# Tuning a nanobody against a Pseudomonas DUF1652 protein

The surface this nanobody covers is a largely hydrophobic strand, its adjoining loop and the acidic flank of a helix. It belongs to a DUF1652 domain-containing protein from Pseudomonas.

Target: MPTRFEAARTLIESSFTPFDCKCTLERDSFSVRIYDATDDMTHLVVTGIPLFKLDTPSGAQQVVDEIRAELAMTRLSSAGALSSF

Starting nanobody: QVQLVESGGGLVQAGGSLRLSCAASGSISSSYAMGWYRQAPGKERELVAAIFSDGSTYYADSVKGRFTISRDNAKNTVYLQMNSLKPEDTAVYYCNFQETRRNVLIVGADGYWGKGTPVTVSS

Predicted complex (target, then binder):
């Protein structure tokens, strides 16, 4: 059985198809990279996400939802002020 | 409303070091990301490193452990210390500034760009 951190990481990393996603753990936080694996081009990076978001599936889902909102706003080019964490 | 001036590029032998600077001026918000990108001839511009207003950082895997991004808040200046340089690091390096809300950097989003500073690493 994966640990709860590993299960939450897997949830996040599998949520962005057709883009690829990599989570990187740091001392007190983690970061998320959304990229296209065919050319390794990064589309979005989020840093400084609190580790407690990995404690529960609801925390991990909240991270996913917020990143999806940011990705949607890149197609709108000007609407970034409406999003929040 | 933000102007960016890069400096510190040049020619260096493989294994050498350079320090790039990016000075930001104008209307600087309290929440932002500043990043370094590079573009080699015939390739797309790629994100190399970024630093956010809260001090958190990001590095591309190709430079992690060799490059360090840092900031002097009093000068609104971001630095990229590049050590153990390789010929594959040869590119024009660009500084970018984006206003952010949550430590998010969106590659290709609107923002402010410098003119670029060329770096050549000879073998």
């Amino acid at each position: 059985m994966p640990t709860r951190f590993e299960a939450a990481r897997t949830l996040i990393e599998s949520s962005f198809t057709p883009f690829d996603c990599k989570c990187t753990l740091e001392r007190d936080s983690f970061s998320v990279r959304i990229y296209d694996a065919t050319d390794d081009m990064t589309h979005l990076v989020v840093t400084g996400i609190p580790l407690f978001k990995l404690d529960t599936p609801s925390g991990a889902q909240q991270v996913v939802d917020e990143i999806r909102a940011e990705l949607a706003m890149t197609r709108l080019s000007s609407a970034g002020a409406l999003s929040s964490f | 409303q933000v102007q960016l001036v890069e400096s510190g590029g040049g020619l260096v032998q493989a294994g050498g070091s350079l320090r790039l600077s990016c000075a930001a001026s104008g209307s600087i918000s309290s929440s932002y990301a500043m990043g370094w990108y590079r573009q080699a001839p015939g390739k797309e511009r790629e994100l190399v490193a970024a630093i956010f207003s809260d001090g958190s950082t990001y590095y591309a895997d190709s430079v992690k452990g060799r490059f360090t991004i840092s900031r002097d808040n009093a000068k609104n200046t971001v630095y990229l210390q590049m050590n153990s340089l390789k010929p594959e690091d040869t590119a024009v390096y660009y500084c970018n500034f984006q206003e952010t809300r949550r430590n998010v950097l969106i590659v290709g989003a609107d923002g402010y760009w410098g003119k670029g500073t060329p770096v050549t690493v000879s073998s």

All structures and outcomes here come from computation, and none from experiment. Numbering runs sequentially along each chain, without an antibody scheme.

At the start, the binder's CDR3 loop runs alongside the strand, with Asn103, Leu105 and Val107 making backbone hydrogen bonds to target Thr47, Val45 and His43. CDR2 also rests on target Val45 and Thr47. Each round changes the best design so far and is compared with it.

## Round 1

Q: What happens with Tyr58Phe in CDR2 and Leu105Ile in CDR3?

A: The variant is expected to be a weaker binder. Tyr58 lay against target Val45, and Leu105 bonded to that residue's backbone. The variant has no reliably modelled pose, and the two effects cannot be separated.

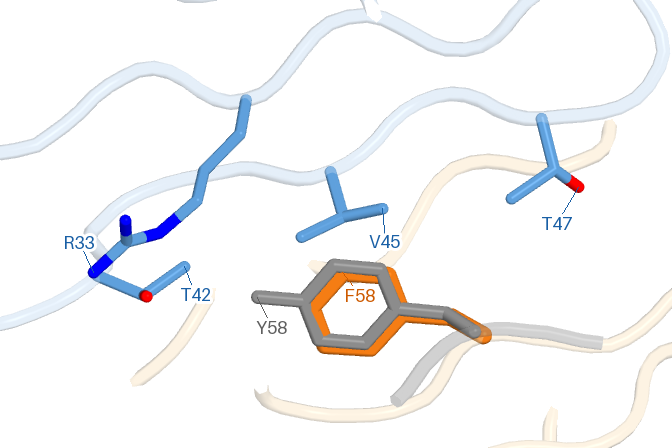
Tyr58Phe near target Arg33, Val45 and Thr47, with old side chains gray, new ones orange and target residues blue. Dashes in these pictures mark polar contacts in a single prediction; only those that persist from model to model count as bonds in the text.

## Round 2

Q: What does Thr57Lys do in CDR2?

A: The predicted effect is neutral. Threonine grazes target Glu26 and Thr47, while lysine brushes only Thr47 and forms no salt bridge. Binder Tyr58 gains contact with target Arg33, but Thr57 stays.

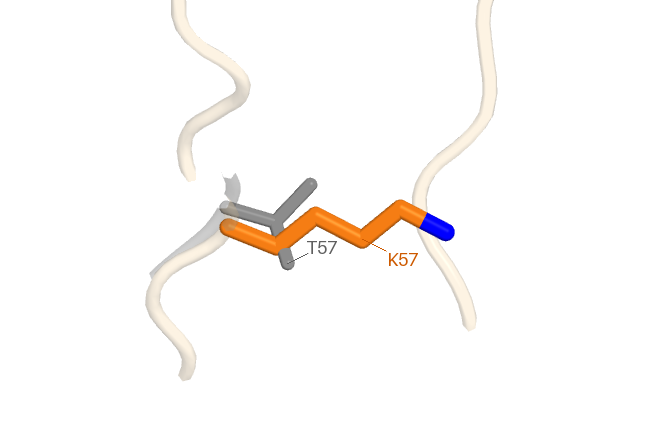
Thr57Lys, with no target residue near enough to draw.

## Round 3

Q: How does Leu105Val fare alone?

A: Expect a weaker binder. Valine could in principle keep the backbone bond to target Val45, yet the complex becomes uncertain. Both replacements tried here branch right beside the backbone, so leucine's shape may matter.

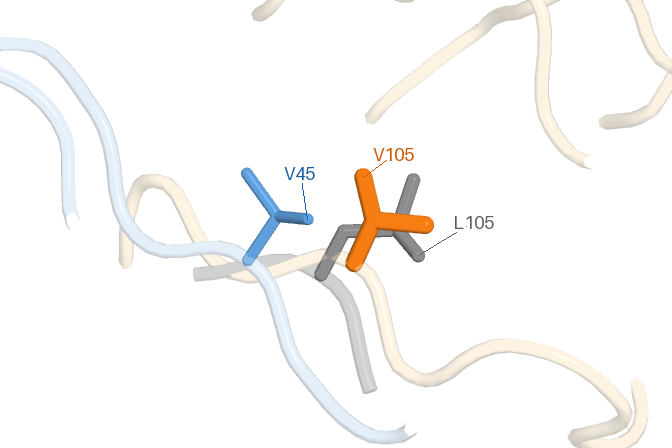
Leu105Val beside target Val45.

## Round 4

Q: What comes of Ile106Tyr in CDR3?

A: Predicted binding is about unchanged. Tyrosine keeps isoleucine's contact with target Thr74, adds Leu44 and hydrogen-bonds to Glu70. Binder Tyr58 also bonds to and packs against target Arg33. The extra contacts bring no clear benefit, and Ile106 remains.

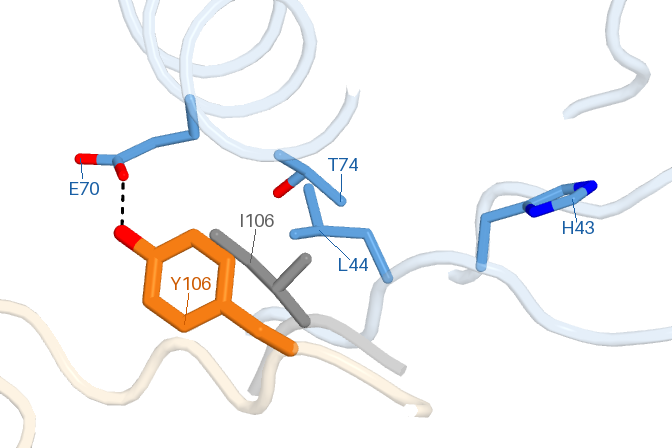
Ile106Tyr among target His43, Leu44, Glu70 and Thr74.

## Round 5

Q: And Asn103Phe, also in CDR3?

A: The predicted effect is negative. Asn103 holds the backbone of target Thr47 through both its main chain and its side chain. Phenylalanine cannot supply the side-chain bond, which may be why no dependable pose emerges.

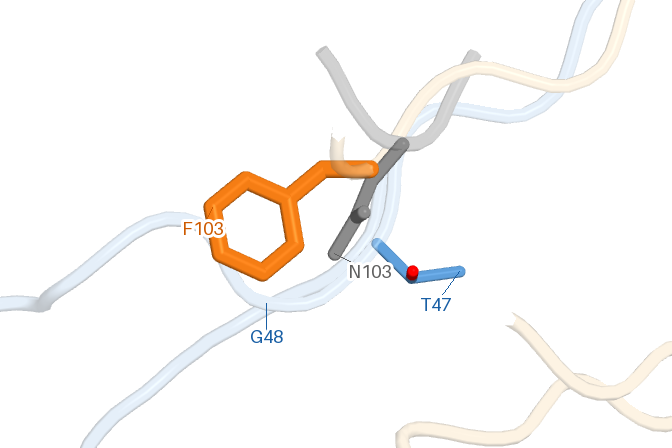
Asn103Phe beside target Thr47 and Gly48.

## Round 6

Q: What if Tyr58Arg is paired with Asp110Phe in CDR3?

A: This should be a much weaker binder, by prediction. Tyr58 covered target Val45, whereas Asp110 had no lasting contact. Arginine might be repelled by nearby target Arg33, but the pose is uncertain and either change could be responsible.

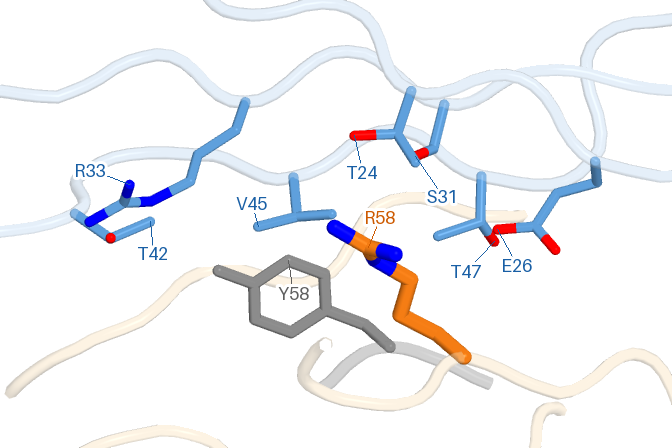
Tyr58Arg near target Glu26, Arg33, Val45 and Thr47.

## Round 7

Q: Where do Arg101Tyr and Arg102Ser take CDR3?

A: Toward an expected weaker binder, with no trustworthy pose. Arg101 had no stable contact, and Arg102 only skimmed target Val46, Glu66 and Glu70. Even loosely placed positive charges may help beside this acidic helix.

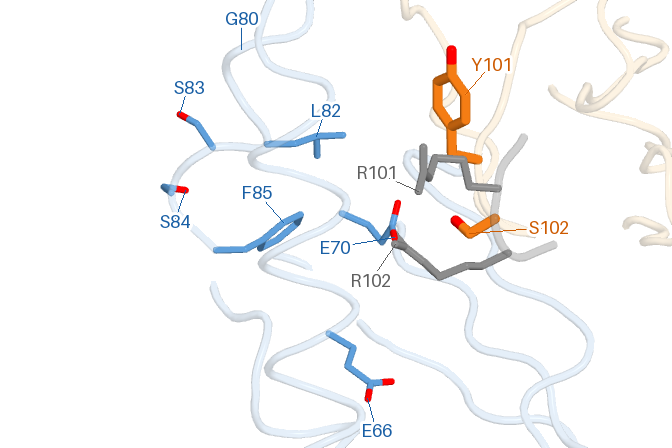
Arg101Tyr and Arg102Ser, with target Glu66, Glu70 and Leu82 among the residues drawn.

## Round 8

Q: What follows from Ser56Tyr with Tyr58Gly in CDR2?

A: The predicted effect is strongly negative. Ser56 hydrogen-bonded to target Thr47, and Tyr58 rested on Val45. Swapping a small hydroxyl side chain for a bulky one while deleting a ring plausibly disturbs both footholds, though the new pose is unresolved.

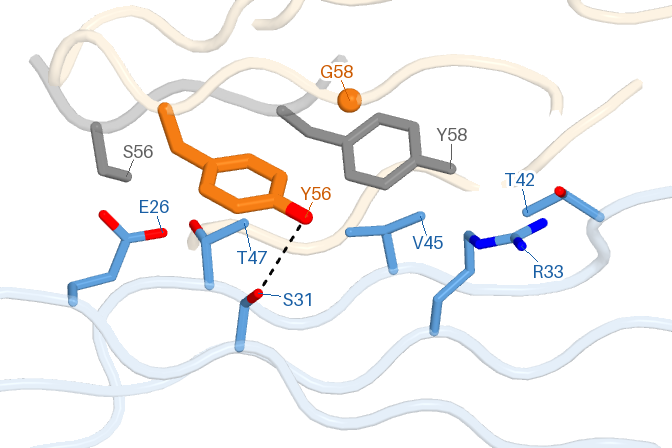
Ser56Tyr and Tyr58Gly near target Arg33, Val45 and Thr47.

## Round 9

Q: How about Thr57Tyr together with Val104Thr in CDR3?

A: The pair is expected to make a stronger binder, and becomes the best design so far. Tyr57 still only grazes target Glu26 and Thr47. Thr104, similar in shape to valine, meets the same target Leu44, Val46 and Glu70. These contacts do not explain the gain.

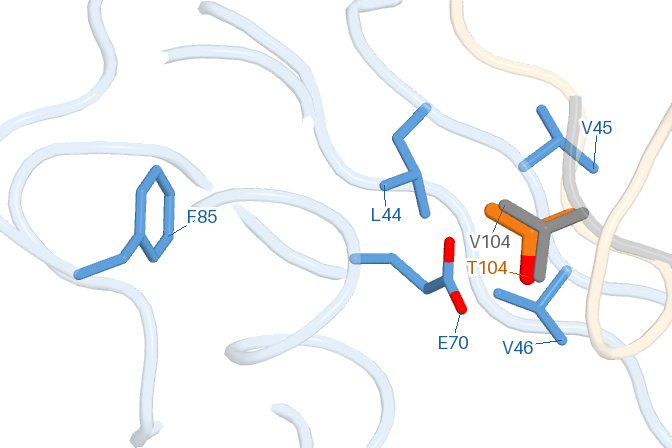
Val104Thr near target Leu44, Val46 and Glu70.

## Round 10

Q: What do Arg101Lys and Thr104Tyr do?

A: Their predicted effect is negative. Lysine loses arginine's light touch on target Glu70 and Met73. Tyrosine keeps threonine's partners and reaches target Ile67, while binder Glu44 and Asn103 gain packing on target Met41 and Thr47. The ring may be too bulky, or lysine may replace arginine poorly.

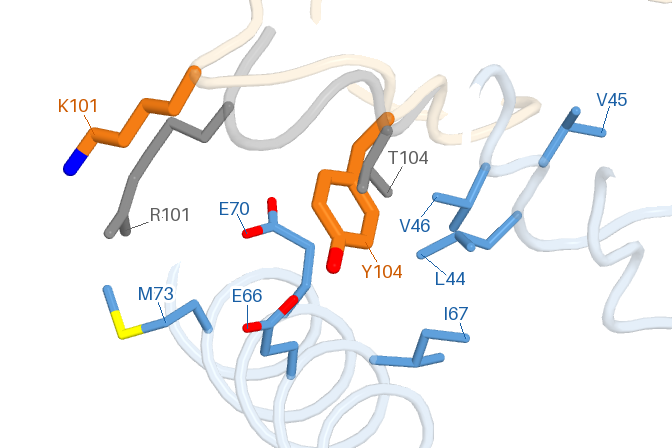
Arg101Lys and Thr104Tyr near target Leu44, Val46, Ile67, Glu70 and Met73.

## Round 11

Q: Suppose we make Arg101Tyr and Arg102Tyr?

A: A weaker binder is expected. Both rings lie against target Glu70, but the salt bridge that Arg102 makes with it in the best design so far disappears. Aromatic packing seems a poor substitute for charge here.

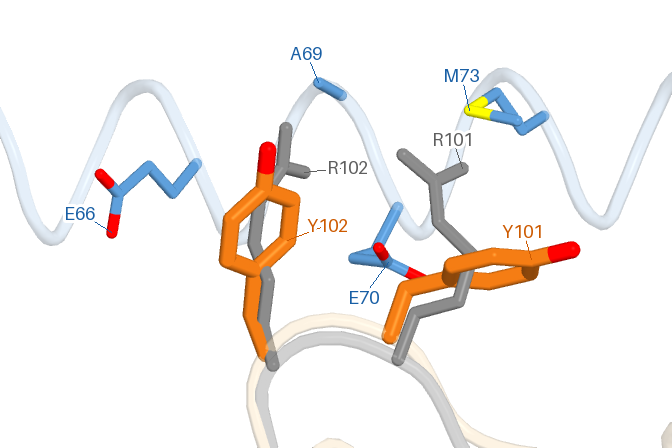
Arg101Tyr and Arg102Tyr beside target Glu66, Glu70 and Met73.

## Round 12

Q: What is the result of Thr104Val with Ile106Val?

A: The predicted effect is negative. Position 104 keeps its partners, while the shorter Val106 retains target Thr74 but loses Leu44, which Ile106 now reaches. That loss may contribute, although the return to Val104 could too.

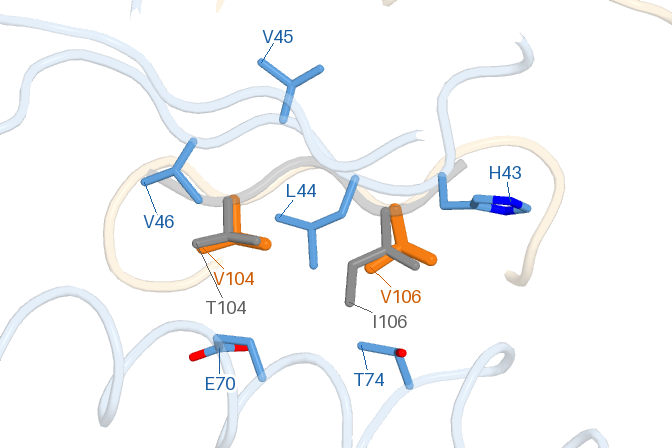
Thr104Val and Ile106Val near target Leu44, Val46, Glu70 and Thr74.

## Round 13

Q: How does the design respond to Ser56Asp and Thr104Asp?

A: It is expected to be a far weaker binder, with no credible pose. Ser56 bonded to target Thr47, and Thr104 sat against Leu44, Val46 and Glu70. A carboxylate among hydrophobic groups and beside a glutamate is probably costly, though Asp56 may share the blame.

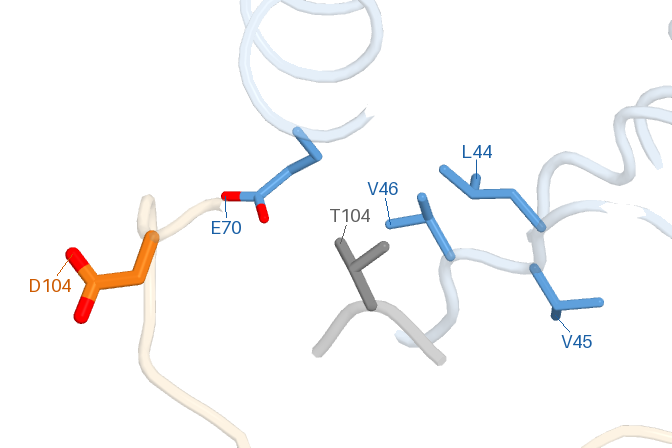
Thr104Asp, laid onto the earlier design's pose, near target Leu44, Val46 and Glu70.

## Round 14

Q: What about Arg101Leu by itself?

A: The predicted effect is large and negative, and the pose becomes uncertain. Arg101 only brushed target Glu70 and Met73, so its contacts understate its role. Attraction to the acidic helix or support for the loop's shape may be involved.

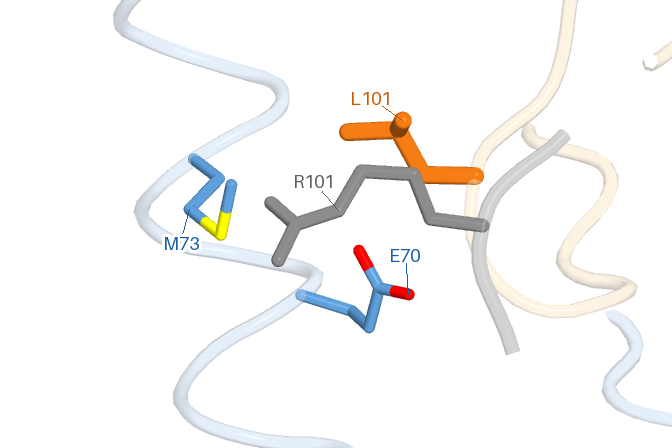
Arg101Leu near target Glu70 and Met73.

## Round 15

Q: What happens when Thr104Val accompanies Gly111Thr in CDR3?

A: We get what is expected to be a much weaker binder, lacking a reliable pose. Thr104 met target Leu44, Val46 and Glu70, as valine did in earlier designs. Gly111 had no persistent contact, so perhaps the loop needs its backbone flexibility, although this change is not tested alone.

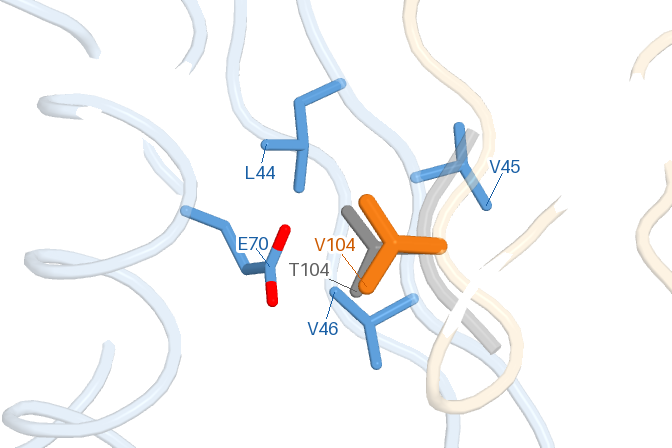
Thr104Val near target Leu44, Val46 and Glu70.

## Round 16

Q: What does Ser56Thr do?

A: The predicted effect is positive, making this the best design so far. Threonine keeps serine's hydrogen bond to target Thr47. No new contact explains the gain, though the added methyl group may help hold the hydroxyl in place.

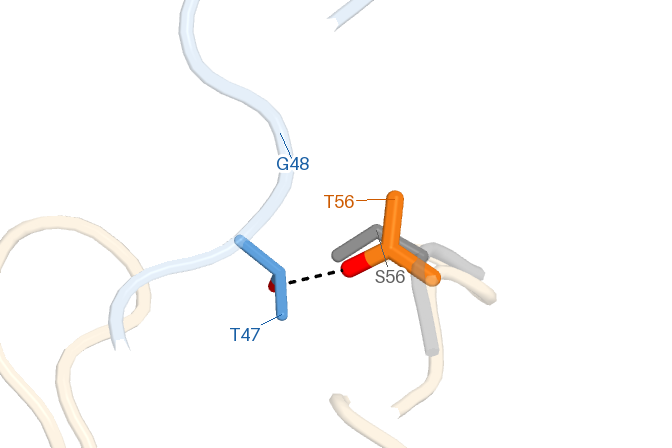
Ser56Thr beside target Thr47 and Gly48.

## Round 17

Q: What do Tyr58Phe and Thr104Ile do together?

A: They are expected to give a stronger binder, and both are kept. Phe58 gives up the hydrogen bond that Tyr58 now makes to target Arg33, but still packs against Arg33 and Val45. Ile104 adds target Ile67 to Leu44, Val46 and Glu70, and binder Ile106 gains target Glu70 and Leu71.

Meanwhile, binder Asp61 loses its salt bridge to target Lys22, binder Lys64 no longer sits near that like charge, and binder Val107 leaves target Thr42. Fuller hydrophobic packing between strand and helix may outweigh the losses, but neither change can be credited alone.

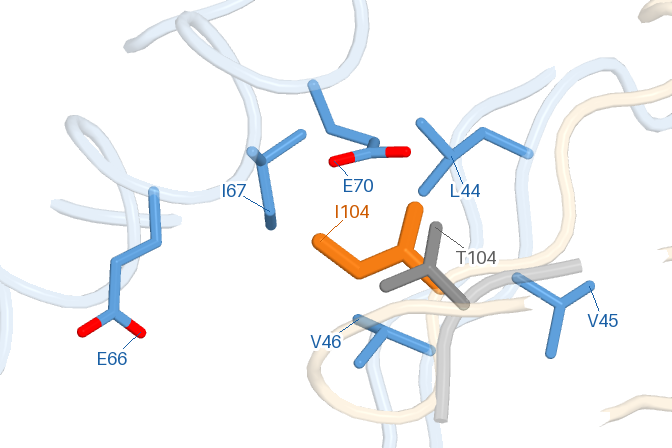
Thr104Ile among target Leu44, Val46, Ile67 and Glu70.

## What this target wants

The best design overall carries Ser56Thr, Thr57Tyr, Tyr58Phe and Val104Ile. It is expected to be a far stronger binder than the start, and its interface is modelled with confidence.

Final nanobody: QVQLVESGGGLVQAGGSLRLSCAASGSISSSYAMGWYRQAPGKERELVAAIFSDGTYFYADSVKGRFTISRDNAKNTVYLQMNSLKPEDTAVYYCNFQETRRNILIVGADGYWGKGTPVTVSS

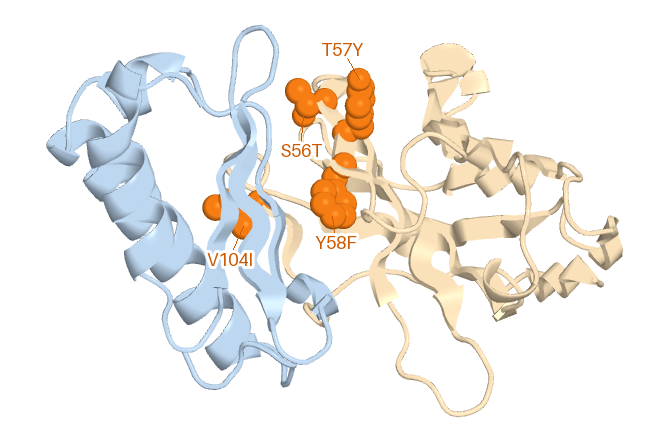
The final complex, with the target pale blue, the binder pale orange and side chains that differ from the start as orange spheres.

The predictions favor a CDR3 that pairs with the target strand through Asn103, Leu105 and Val107, keeping asparagine's polar side chain and leucine's shape. Binder positions 104 and 106 suit medium-sized hydrophobic side chains, both isoleucine in the final design, between target Leu44 and the helix. Arginines are favored at 101 and 102, where Arg101 ends in a salt bridge with target Glu70 and Arg102 rests against Glu66.

In CDR2, the predictions favor a small hydroxyl side chain at 56, preferably threonine, for target Thr47, and an aromatic ring at 58 over target Arg33 and Val45. Position 57 looks permissive.

They argue against replacing either arginine, putting phenylalanine at 103 or putting valine at 105. With less certainty, because these changes came in pairs, they also disfavor aspartate or tyrosine at 56 or 104, removing the ring at 58, shortening Ile106 and replacing Gly111.